Q: The target is an M23 family peptidase from Brumimicrobium.

Target sequence: MRIITFLSFYLIIFTGFAQQDSLIEVNIEDSVLTTEFEEKKGRLIVPAKSYISLDVCCVEQYNQKLKENSFSTRNPKEEILKVTCKENTQAISVADGKVALVLKTEGAYTVVIKHGKYGAVYSNLESVSVKEGEDVNEKQDIGVVKTKNLNTVLNYELYFKGNKMKVANWIKID

Starting nanobody, numbered sequentially along the chain: QVQLVETGGGLVQPGGSLRLSCTASGFDFSTAIMTWYRQAPGKQRELVAVILSDPRITNYTDSVRGRFTISRDNTKNMVYLQMNSLKPEDTAVYYCNVLFRESWGQGTQVTVSS

This is the structural model for those sequences.
């Protein structure tokens, strides 16, 4: 019987499976966050503090079904929520979670937030107010949405276990 | 059901180059966010590079920026890591992974020594 100390100095000696024991508190947190996120299906908040309009390109602009056998023509961006905002609008976390990544690609920031086994990608930010590894609360400011050519549009994507989800099934869009 | 197979590692002299490949299956690759991690002996696994579903959106850890390039081919379900100007400190086992899914392959060993 190995030391089963909760967290941190766990020795992963024989198996990657010790990873479960060494992170037992983290695994419980992931299960709670996953369950809490699933309960928000159909009523997830919009990921911006305020907005002018919402456009779910894959749902409203796309009349083709998500198809089982036309992979080569699938546009991955069709599952993107586009939130049109006023200049200087804050993007916000839609649920409790943890910041997994803060990426800066020329011109904009992308923030990735993990909600248990769910994940969210916030794109087109001009600044960020969170750090990698930071715990975040629902409605917490993530960063300022970038304005380009008088257009201020937050892009939001949702994932479950690495699979991109239909965001329209999660956010109530009037 | 997710399967990730890393190839392309080897022994190389400092200043040399290697191209790692990752063959992926069991998920919708074209929408996935793909990553490369590495783990040196006695160290924790660390993120090296990330590429979003839009292949123009990439990022790198500071120690490899400008030397490594991540790319993807959605028609082949493959992600690549081009490693140039290799240094002894790049010696590690390299893994690809799908963000938000912790499923690890065996990795591919990269050894940089004179």
């Amino acid at each position: 019987m190995r030391i089963i100390t909760f967290l941190s100095f766990y020795l992963i000696i024989f198996t990657g499976f010790a990873q479960q024991d060494s992170l037992i508190e983290v695994n419980i947190e992931d299960s709670v966050l996953t369950t809490e996120f699933e309960e928000k299906k159909g009523r997830l908040i919009v990921p911006a503090k305020s907005y002018i309009s919402l456009d779910v390109c894959c749902v409203e602009q796309y009349n083709q079904k998500l198809k089982e056998n036309s992979f080569s023509t699938r546009n991955p961006k069709e599952e993107i929520l586009k939130v049109t905002c006023k200049e200087n609008t804050q993007a916000i976390s839609v649920a409790d979670g943890k910041v997994a990544l803060v990426l800066k690609t020329e011109g904009a920031y992308t923030v990735v937030i993990k909600h248990g086994k769910y994940g969210a990608v916030y794109s087109n930010l001009e600044s960020v107010s969170v750090k990698e590894g930071e715990d975040v609360n629902e409605k917490q400011d993530i960063g300022v949405v970038k304005t380009k050519n008088l257009n201020t549009v937050l892009n939001y994507e949702l994932y479950f276990k690495g699979n991109k989800m239909k965001v329209a099934n999660w956010i109530k869009i009037d | 059901q997710v399967q990730l197979v890393e190839t392309g590692g080897g022994l190389v002299q400092p200043g040399g180059s290697l191209r790692l490949s990752c063959t992926a299956s069991g998920f919708d690759f074209s929408t996935a966010i793909m990553t490369w991690y590495r783990q040196a002996p006695g160290k924790q696994r660390e993120l090296v590079a990330v590429i979003l579903s839009d292949p123009r959106i990439t990022n790198y850890t500071d120690s490899v920026r400008g030397r490594f390039t991540i790319s993807r081919d959605n028609t082949k379900n493959m992600v690549y890591l081009q490693m140039n100007s290799l240094k002894p400190e790049d010696t590690a086992v390299y893994y690809c992974n799908v963000l938000f899914r912790e499923s690890w392959g065996q990795g591919t060993q990269v050894t940089v020594s004179s």

A: All structures and outcomes here are computed predictions, not laboratory measurements.

Q: In the binder's CDR3, Arg101 lies against the target's Lys161 and hydrogen-bonds to its backbone. What does Arg101Met do?

A: The change is predicted to be harmless but brings no gain, so the starting design remains the reference, the best design so far and the base for the next variant. Methionine loses the hydrogen bond and only grazes target Lys161 and Gly162, which suggests that this bond contributes little.

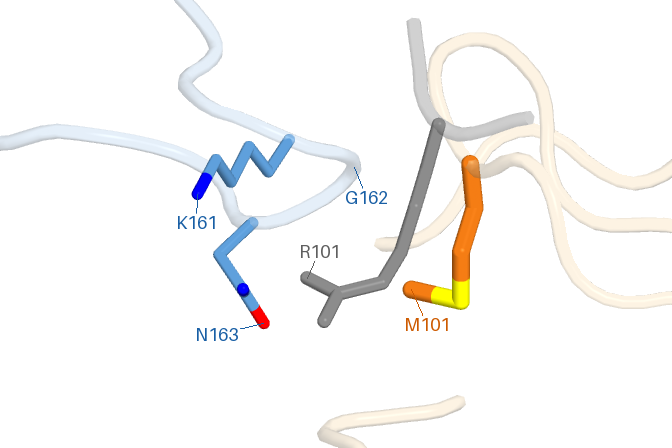
Arg101Met near target Lys161, Gly162 and Asn163, with the old side chain gray, the new one orange and target residues blue. The close-ups each come from a single predicted structure, whose polar contacts are dashed; a bond that most other predictions lack is treated as absent in the text.

Q: Binder Asn59, in CDR2, rests on target Leu103. How does Asn59His fare?

A: Predicted affinity is higher, and this variant becomes the reference. Histidine still meets Leu103, and its flat ring may cover the leucine better than a small amide does. Elsewhere, binder Ile57 reaches target Thr105, and binder Glu102 forms salt bridges with target Lys114 and Lys117, so the benefit need not be purely local.

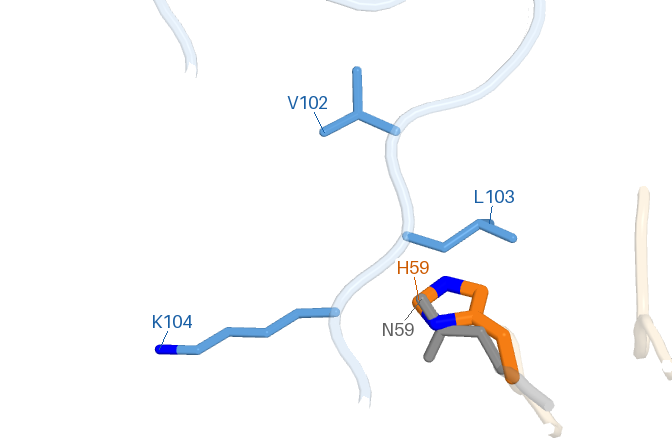
Asn59His beside target Val102, Leu103 and Lys104.

Q: That CDR2 residue, Ile57, now touches target Thr105. What about Ile57Lys?

A: The modelled interface improves, and Lys57 is carried forward. The lysine keeps the Thr105 contact as the binder shifts. Binder Asp28 pairs with target Arg74, binder Leu52 meets target Leu103, and target Lys114 trades its salt bridge with binder Glu102 for contact with binder Phe100. A long side chain with a polar tip plausibly suits the hydroxyl-bearing surface around Thr105 better than isoleucine does.

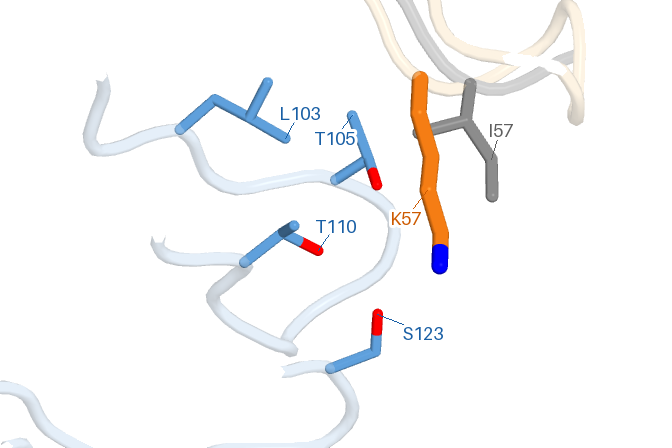
Ile57Lys among target Leu103, Thr105, Thr110 and Ser123.

Q: In this reference, binder His59 touches target Leu103 and hydrogen-bonds to target Glu132. What happens on reverting it with His59Asn?

A: Computed binding goes down, so His59 stays. Asparagine keeps the Leu103 contact and bonds to the backbone of target Val102 instead of Glu132. Binder Phe100 gains a backbone hydrogen bond with target Gly162, and binder Arg101 settles against target Lys161, but these evidently do not compensate. Histidine is favored in both backgrounds, perhaps for the fit of its ring.

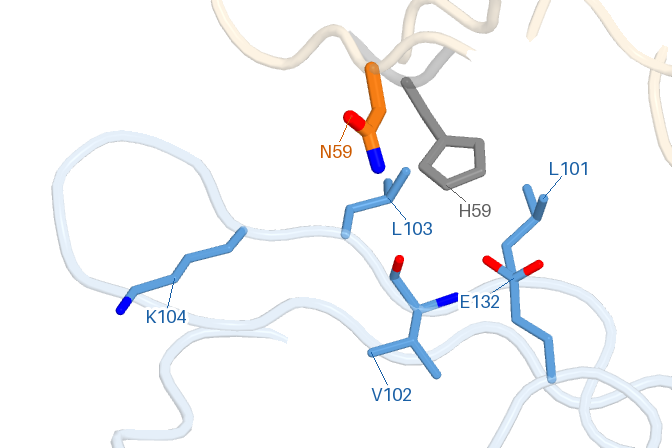
His59Asn with target Leu101, Val102, Leu103, Lys104 and Glu132.

Q: Asp54, in the binder's CDR2, only brushes target Tyr62. What comes of Asp54Arg?

A: Predicted affinity is far lower, and the reference keeps Asp54. Arginine lies against target Glu60 in a shifted pose. Some contacts form elsewhere, but binder Asp28 loses its salt bridge and binder Thr31 its backbone hydrogen bond to target Tyr159. The added bulk, the reversed charge or both may push the binder into a poorer fit.

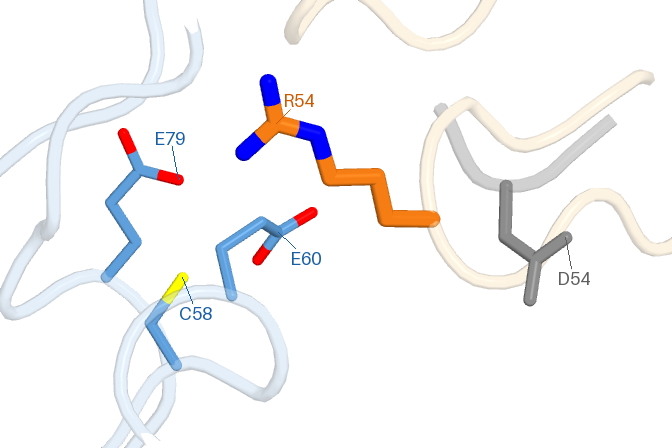
Asp54Arg near target Cys58, Glu60 and Glu79, with the old binder laid onto the new pose.

Q: Binder Asp28, in CDR1, makes a salt bridge with target Arg74. How does Asp28Glu compare?

A: Computed binding is about the same, and the reference stands. The pose moves, leaving glutamate with no salt bridge and only a faint contact with target Asn163. The bridge therefore seems dispensable, as charge pairs exposed to water often are.

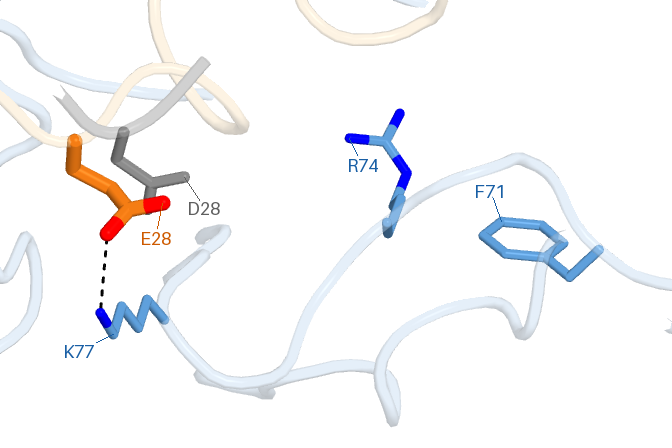
Asp28Glu with target Phe71, Arg74 and Lys77.

Q: Also in CDR1, Ile33 sits against target Tyr159. What is the effect of Ile33Lys?

A: It is expected to reduce affinity greatly, so Ile33 is retained. The variant cannot be placed on the target with any confidence, leaving its contacts unknown. A likely explanation is that a branched, nonpolar side chain fits against the tyrosine ring, whereas lysine brings a charge that is costly to bury.

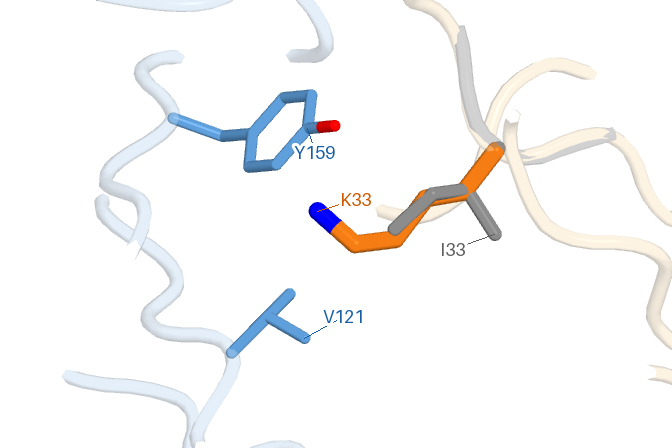
Ile33Lys laid onto the earlier design's pose, beside target Val121 and Tyr159.

Q: Ser30, another CDR1 residue, lightly touches target Phe71 and Arg74. And Ser30Met?

A: Predicted affinity hardly moves, and the change is not kept. Methionine merely skims target Gln61, apparently finding no pocket for its larger nonpolar side chain.

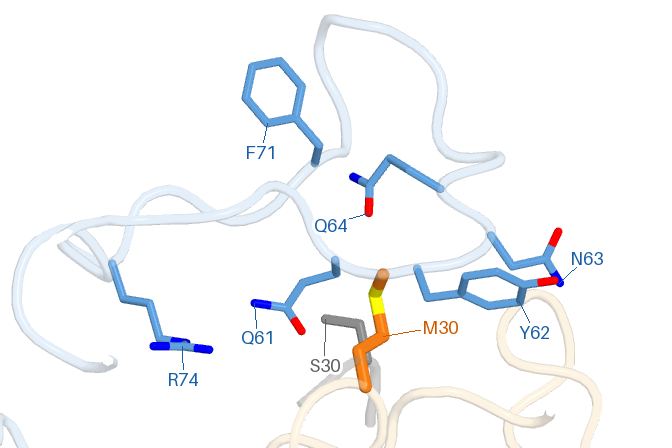
Ser30Met near target Gln61, Tyr62, Phe71 and Arg74.

Q: In CDR2, binder Leu52 leans on target Leu103. What does Leu52Gln give?

A: The modelled interface is about as good as before, so the reference holds. Glutamine leaves Leu103 and just reaches target Thr110. As the binder shifts, its Val50 moves from target Leu101 to Leu103, its His59 bonds to the backbone of target Lys104, and its Leu99 meets target Val112. This rearrangement may offset the lost leucine contact.

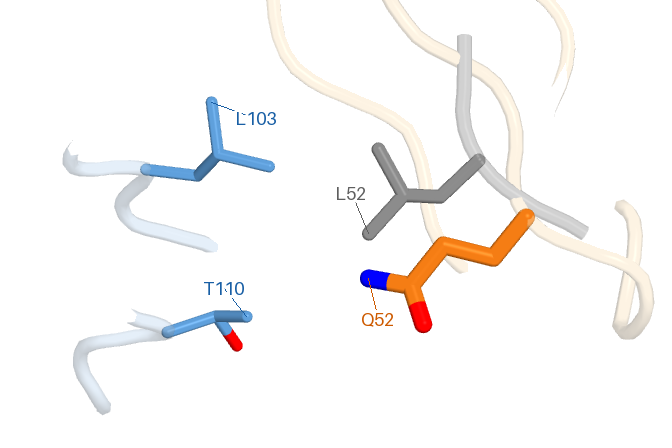
Leu52Gln beside target Leu103 and Thr110.

Q: Binder Pro55, in the same loop, has no lasting contact with the target. How does Pro55Ala turn out?

A: It is predicted to be harmless, with no advantage to carry forward. Alanine also stays clear of the target, although the pose shifts and binder Leu52 leaves target Leu103. The loop does not appear to depend on proline's rigidity.

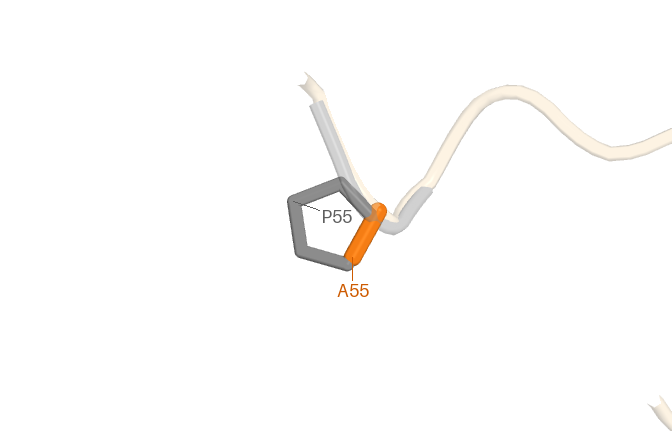
Pro55Ala, with no target residue close enough to be drawn.

Q: Binder Lys57 lies along target Thr105. What follows from Lys57Gln?

A: The modelled interface deteriorates, and Lys57 stays. Glutamine makes only slight contact with Thr105, and the pose shifts. Binder Asp28 also loses its salt bridge, though Asp28Glu suggests that this alone costs little. Since lysine outperforms both isoleucine and glutamine, its reach or positive charge probably matters more than polarity alone.

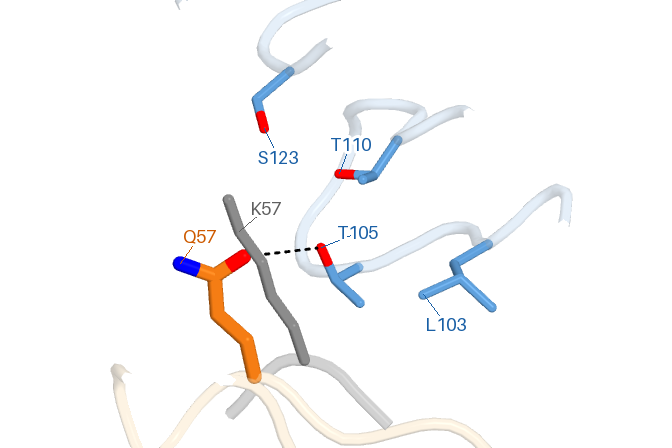
Lys57Gln among target Leu103, Thr105, Thr110 and Ser123.

Q: Ser53, in the binder's CDR2, is just within reach of target Tyr159. What about Ser53Asp?

A: Computed binding stays level, and serine remains. Aspartate forms a salt bridge with target Lys164 but also sits near the negatively charged target Glu157, so attraction and repulsion may cancel. Binder Leu52 loses its contact with target Leu103 as well.

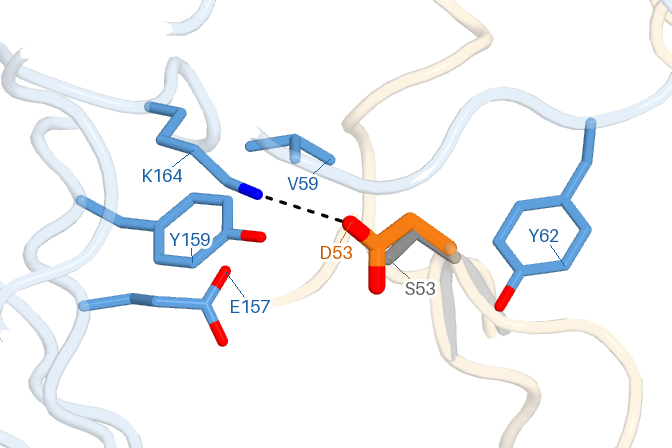
Ser53Asp near target Glu157, Tyr159 and Lys164.

Q: Back at binder Leu52, which touches target Leu103, what does Leu52Pro do?

A: Predicted affinity is essentially unchanged, and so the reference stays. Proline makes no stable target contact. In the shifted pose, binder Thr31, Val50 and Val98 lose contacts, while binder His59, Leu99 and Phe100 gain them with target Lys104, Val112 and Val121, respectively. Again, the binder seems to compensate by settling differently.

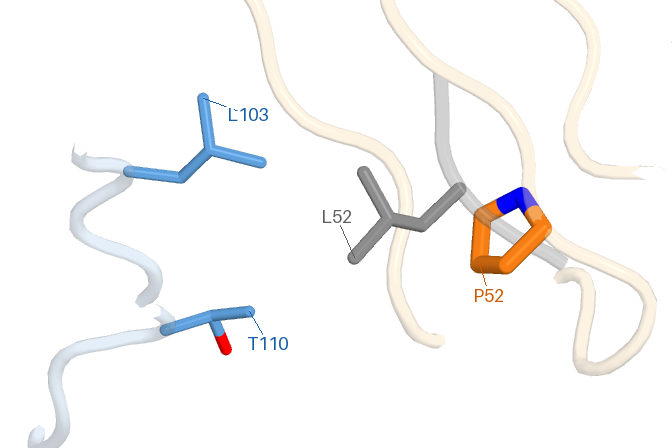
Leu52Pro beside target Leu103 and Thr110.

Q: In the current reference, binder Arg101 only grazes target Lys161. How does Arg101Ser fare?

A: This change is predicted to be harmful, and Arg101 is kept. Serine faintly touches target Lys161 and Gly162. The pose moves, with binder Val50 replacing Leu52 on target Leu103 and binder Phe100 leaving target Lys114. The local contacts do not explain the loss. Methionine is tolerated in the starting design, so side-chain length may count for more than charge.

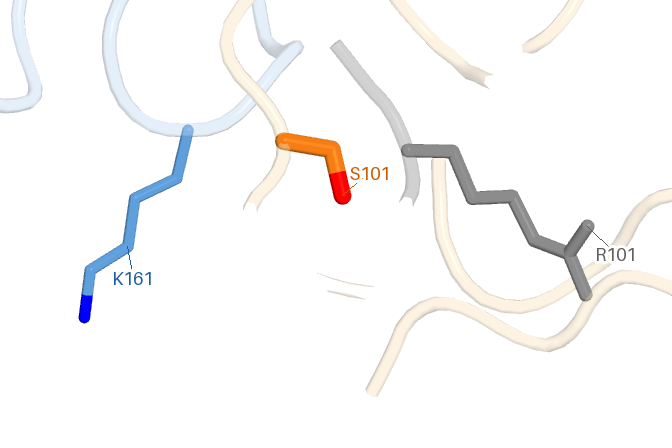
Arg101Ser next to target Lys161.

Q: Binder Asp54 still has its faint contact with target Tyr62. What happens with Asp54Trp?

A: Computed binding goes down, so aspartate stays. Tryptophan spreads over target Glu60, Gln61 and Gln64, and the binder shifts, rearranging its contacts on the target's strands. A large ring may gain little from such polar neighbors. Both arginine and tryptophan lose to aspartate, which points to a preference for small size, negative charge or both.

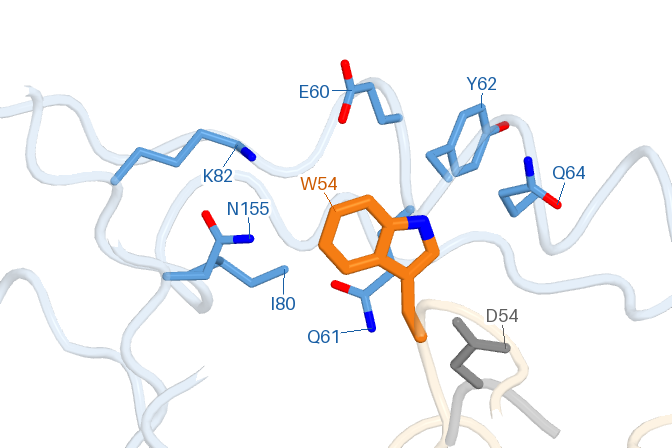
Asp54Trp near target Glu60, Gln61, Tyr62 and Gln64.

Q: With binder Leu52 resting on target Leu103, what is the result of Leu52Phe?

A: It is expected to enhance affinity, and the variant becomes the reference. Phenylalanine spans target Leu103 and Thr110. The pose shifts: binder Val50, His59 and Leu99 gain the same contacts as with Leu52Gln, while binder Thr31 loses its bond to target Tyr159 and binder Val98 leaves target Gly162. Because those gains bring no net benefit with glutamine, the broader contact of the aromatic ring is the likelier cause.

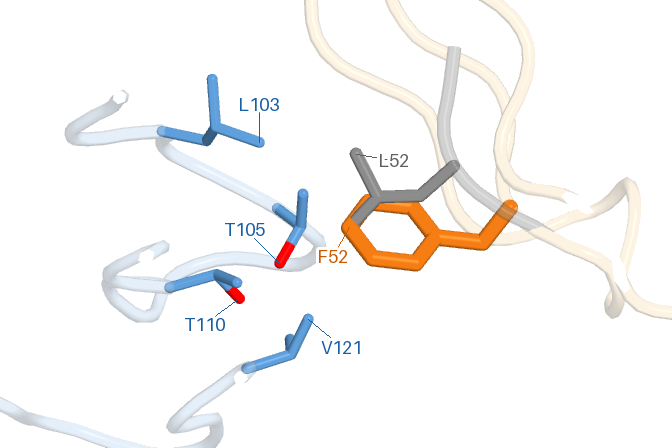
Leu52Phe among target Leu103, Thr105, Thr110 and Val121.

Q: Binder Thr58, in CDR2, skims target Lys104 and Thr105. And Thr58Ile?

A: The modelled interface neither improves nor deteriorates, and threonine remains. Isoleucine touches the same residues just as lightly, suggesting that this side chain plays little part.

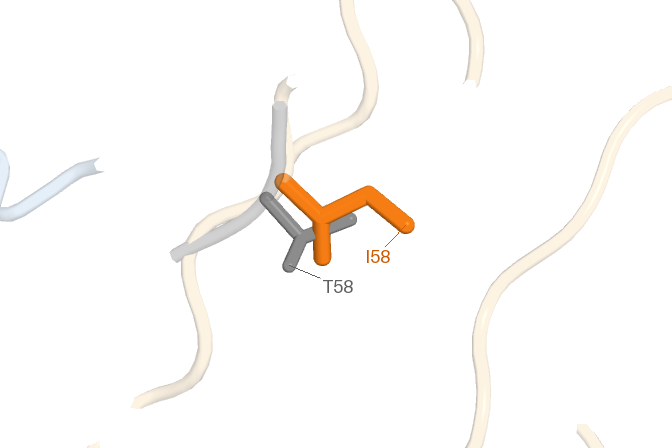
Thr58Ile, with no target residue near enough to be shown.

Q: In CDR3, binder Leu99 nestles against target Leu101 and Val112. What does Leu99Val do?

A: Predicted affinity is about the same, so the reference keeps Leu99. The shorter valine only brushes target Leu101, Val112 and Gly162, while binder Ser53 gains a hydrogen bond to target Lys164. That bond may make up for the looser fit, or leucine's extra reach may simply add little.

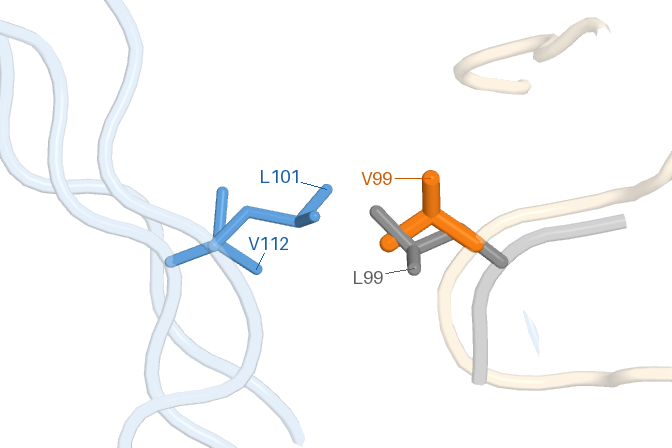
Leu99Val beside target Leu101 and Val112.

Q: Which design is best overall?

A: It is the one combining Asn59His, Ile57Lys and Leu52Phe, all in CDR2. Its predicted affinity is far higher than that of the starting design, and its interface is modelled with confidence.

Final sequence: QVQLVETGGGLVQPGGSLRLSCTASGFDFSTAIMTWYRQAPGKQRELVAVIFSDPRKTHYTDSVRGRFTISRDNTKNMVYLQMNSLKPEDTAVYYCNVLFRESWGQGTQVTVSS

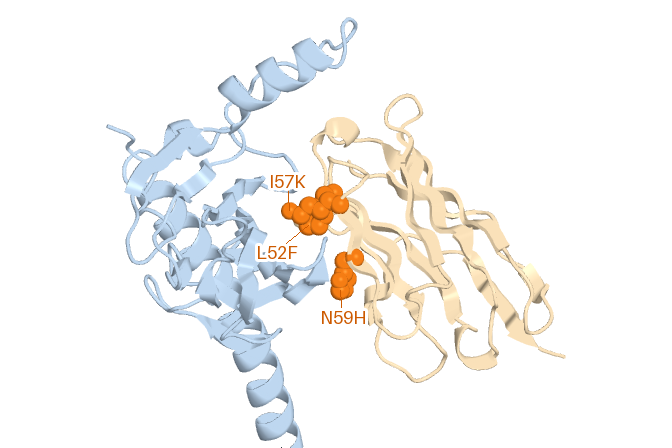
The whole final complex, with the target pale blue, the binder pale orange and the side chains that differ from the start as orange spheres.

Q: What does this target want from a binder?

A: The predictions favor covering the largely nonpolar face of its strands, around target Leu101, Leu103, Val112, Val121 and Tyr159. In the binder's CDR2, that means an aromatic ring at 52 across target Leu103 and Thr110, with binder Val50 alongside. Histidine is preferred at 59, where it touches Leu103 and bonds to the backbone of target Lys104. Position 57 favors a long, positive lysine, which in the final model lies along target Thr105 and hydrogen-bonds to target Ser123.

Outside CDR2, the predictions favor keeping the binder's nonpolar Ile33 against target Tyr159 and a long side chain at 101 near target Lys161, while 99 accepts leucine or valine. Binder Phe100 contacts target Val112, Lys114, Gly119, Val121 and Tyr159, and binder Thr31 meets target Lys164, though no variant tests either position.

The changes to avoid, by these predictions, are above all lysine at binder position 33 and arginine at 54, followed by tryptophan at 54, glutamine at 57, asparagine at 59 and serine at 101. Those tried at 28, 30, 53, 55 and 58 make little computed difference, even when a salt bridge is made or broken, so the predictions favor a close fit on the strands over extra charge pairs at the rim.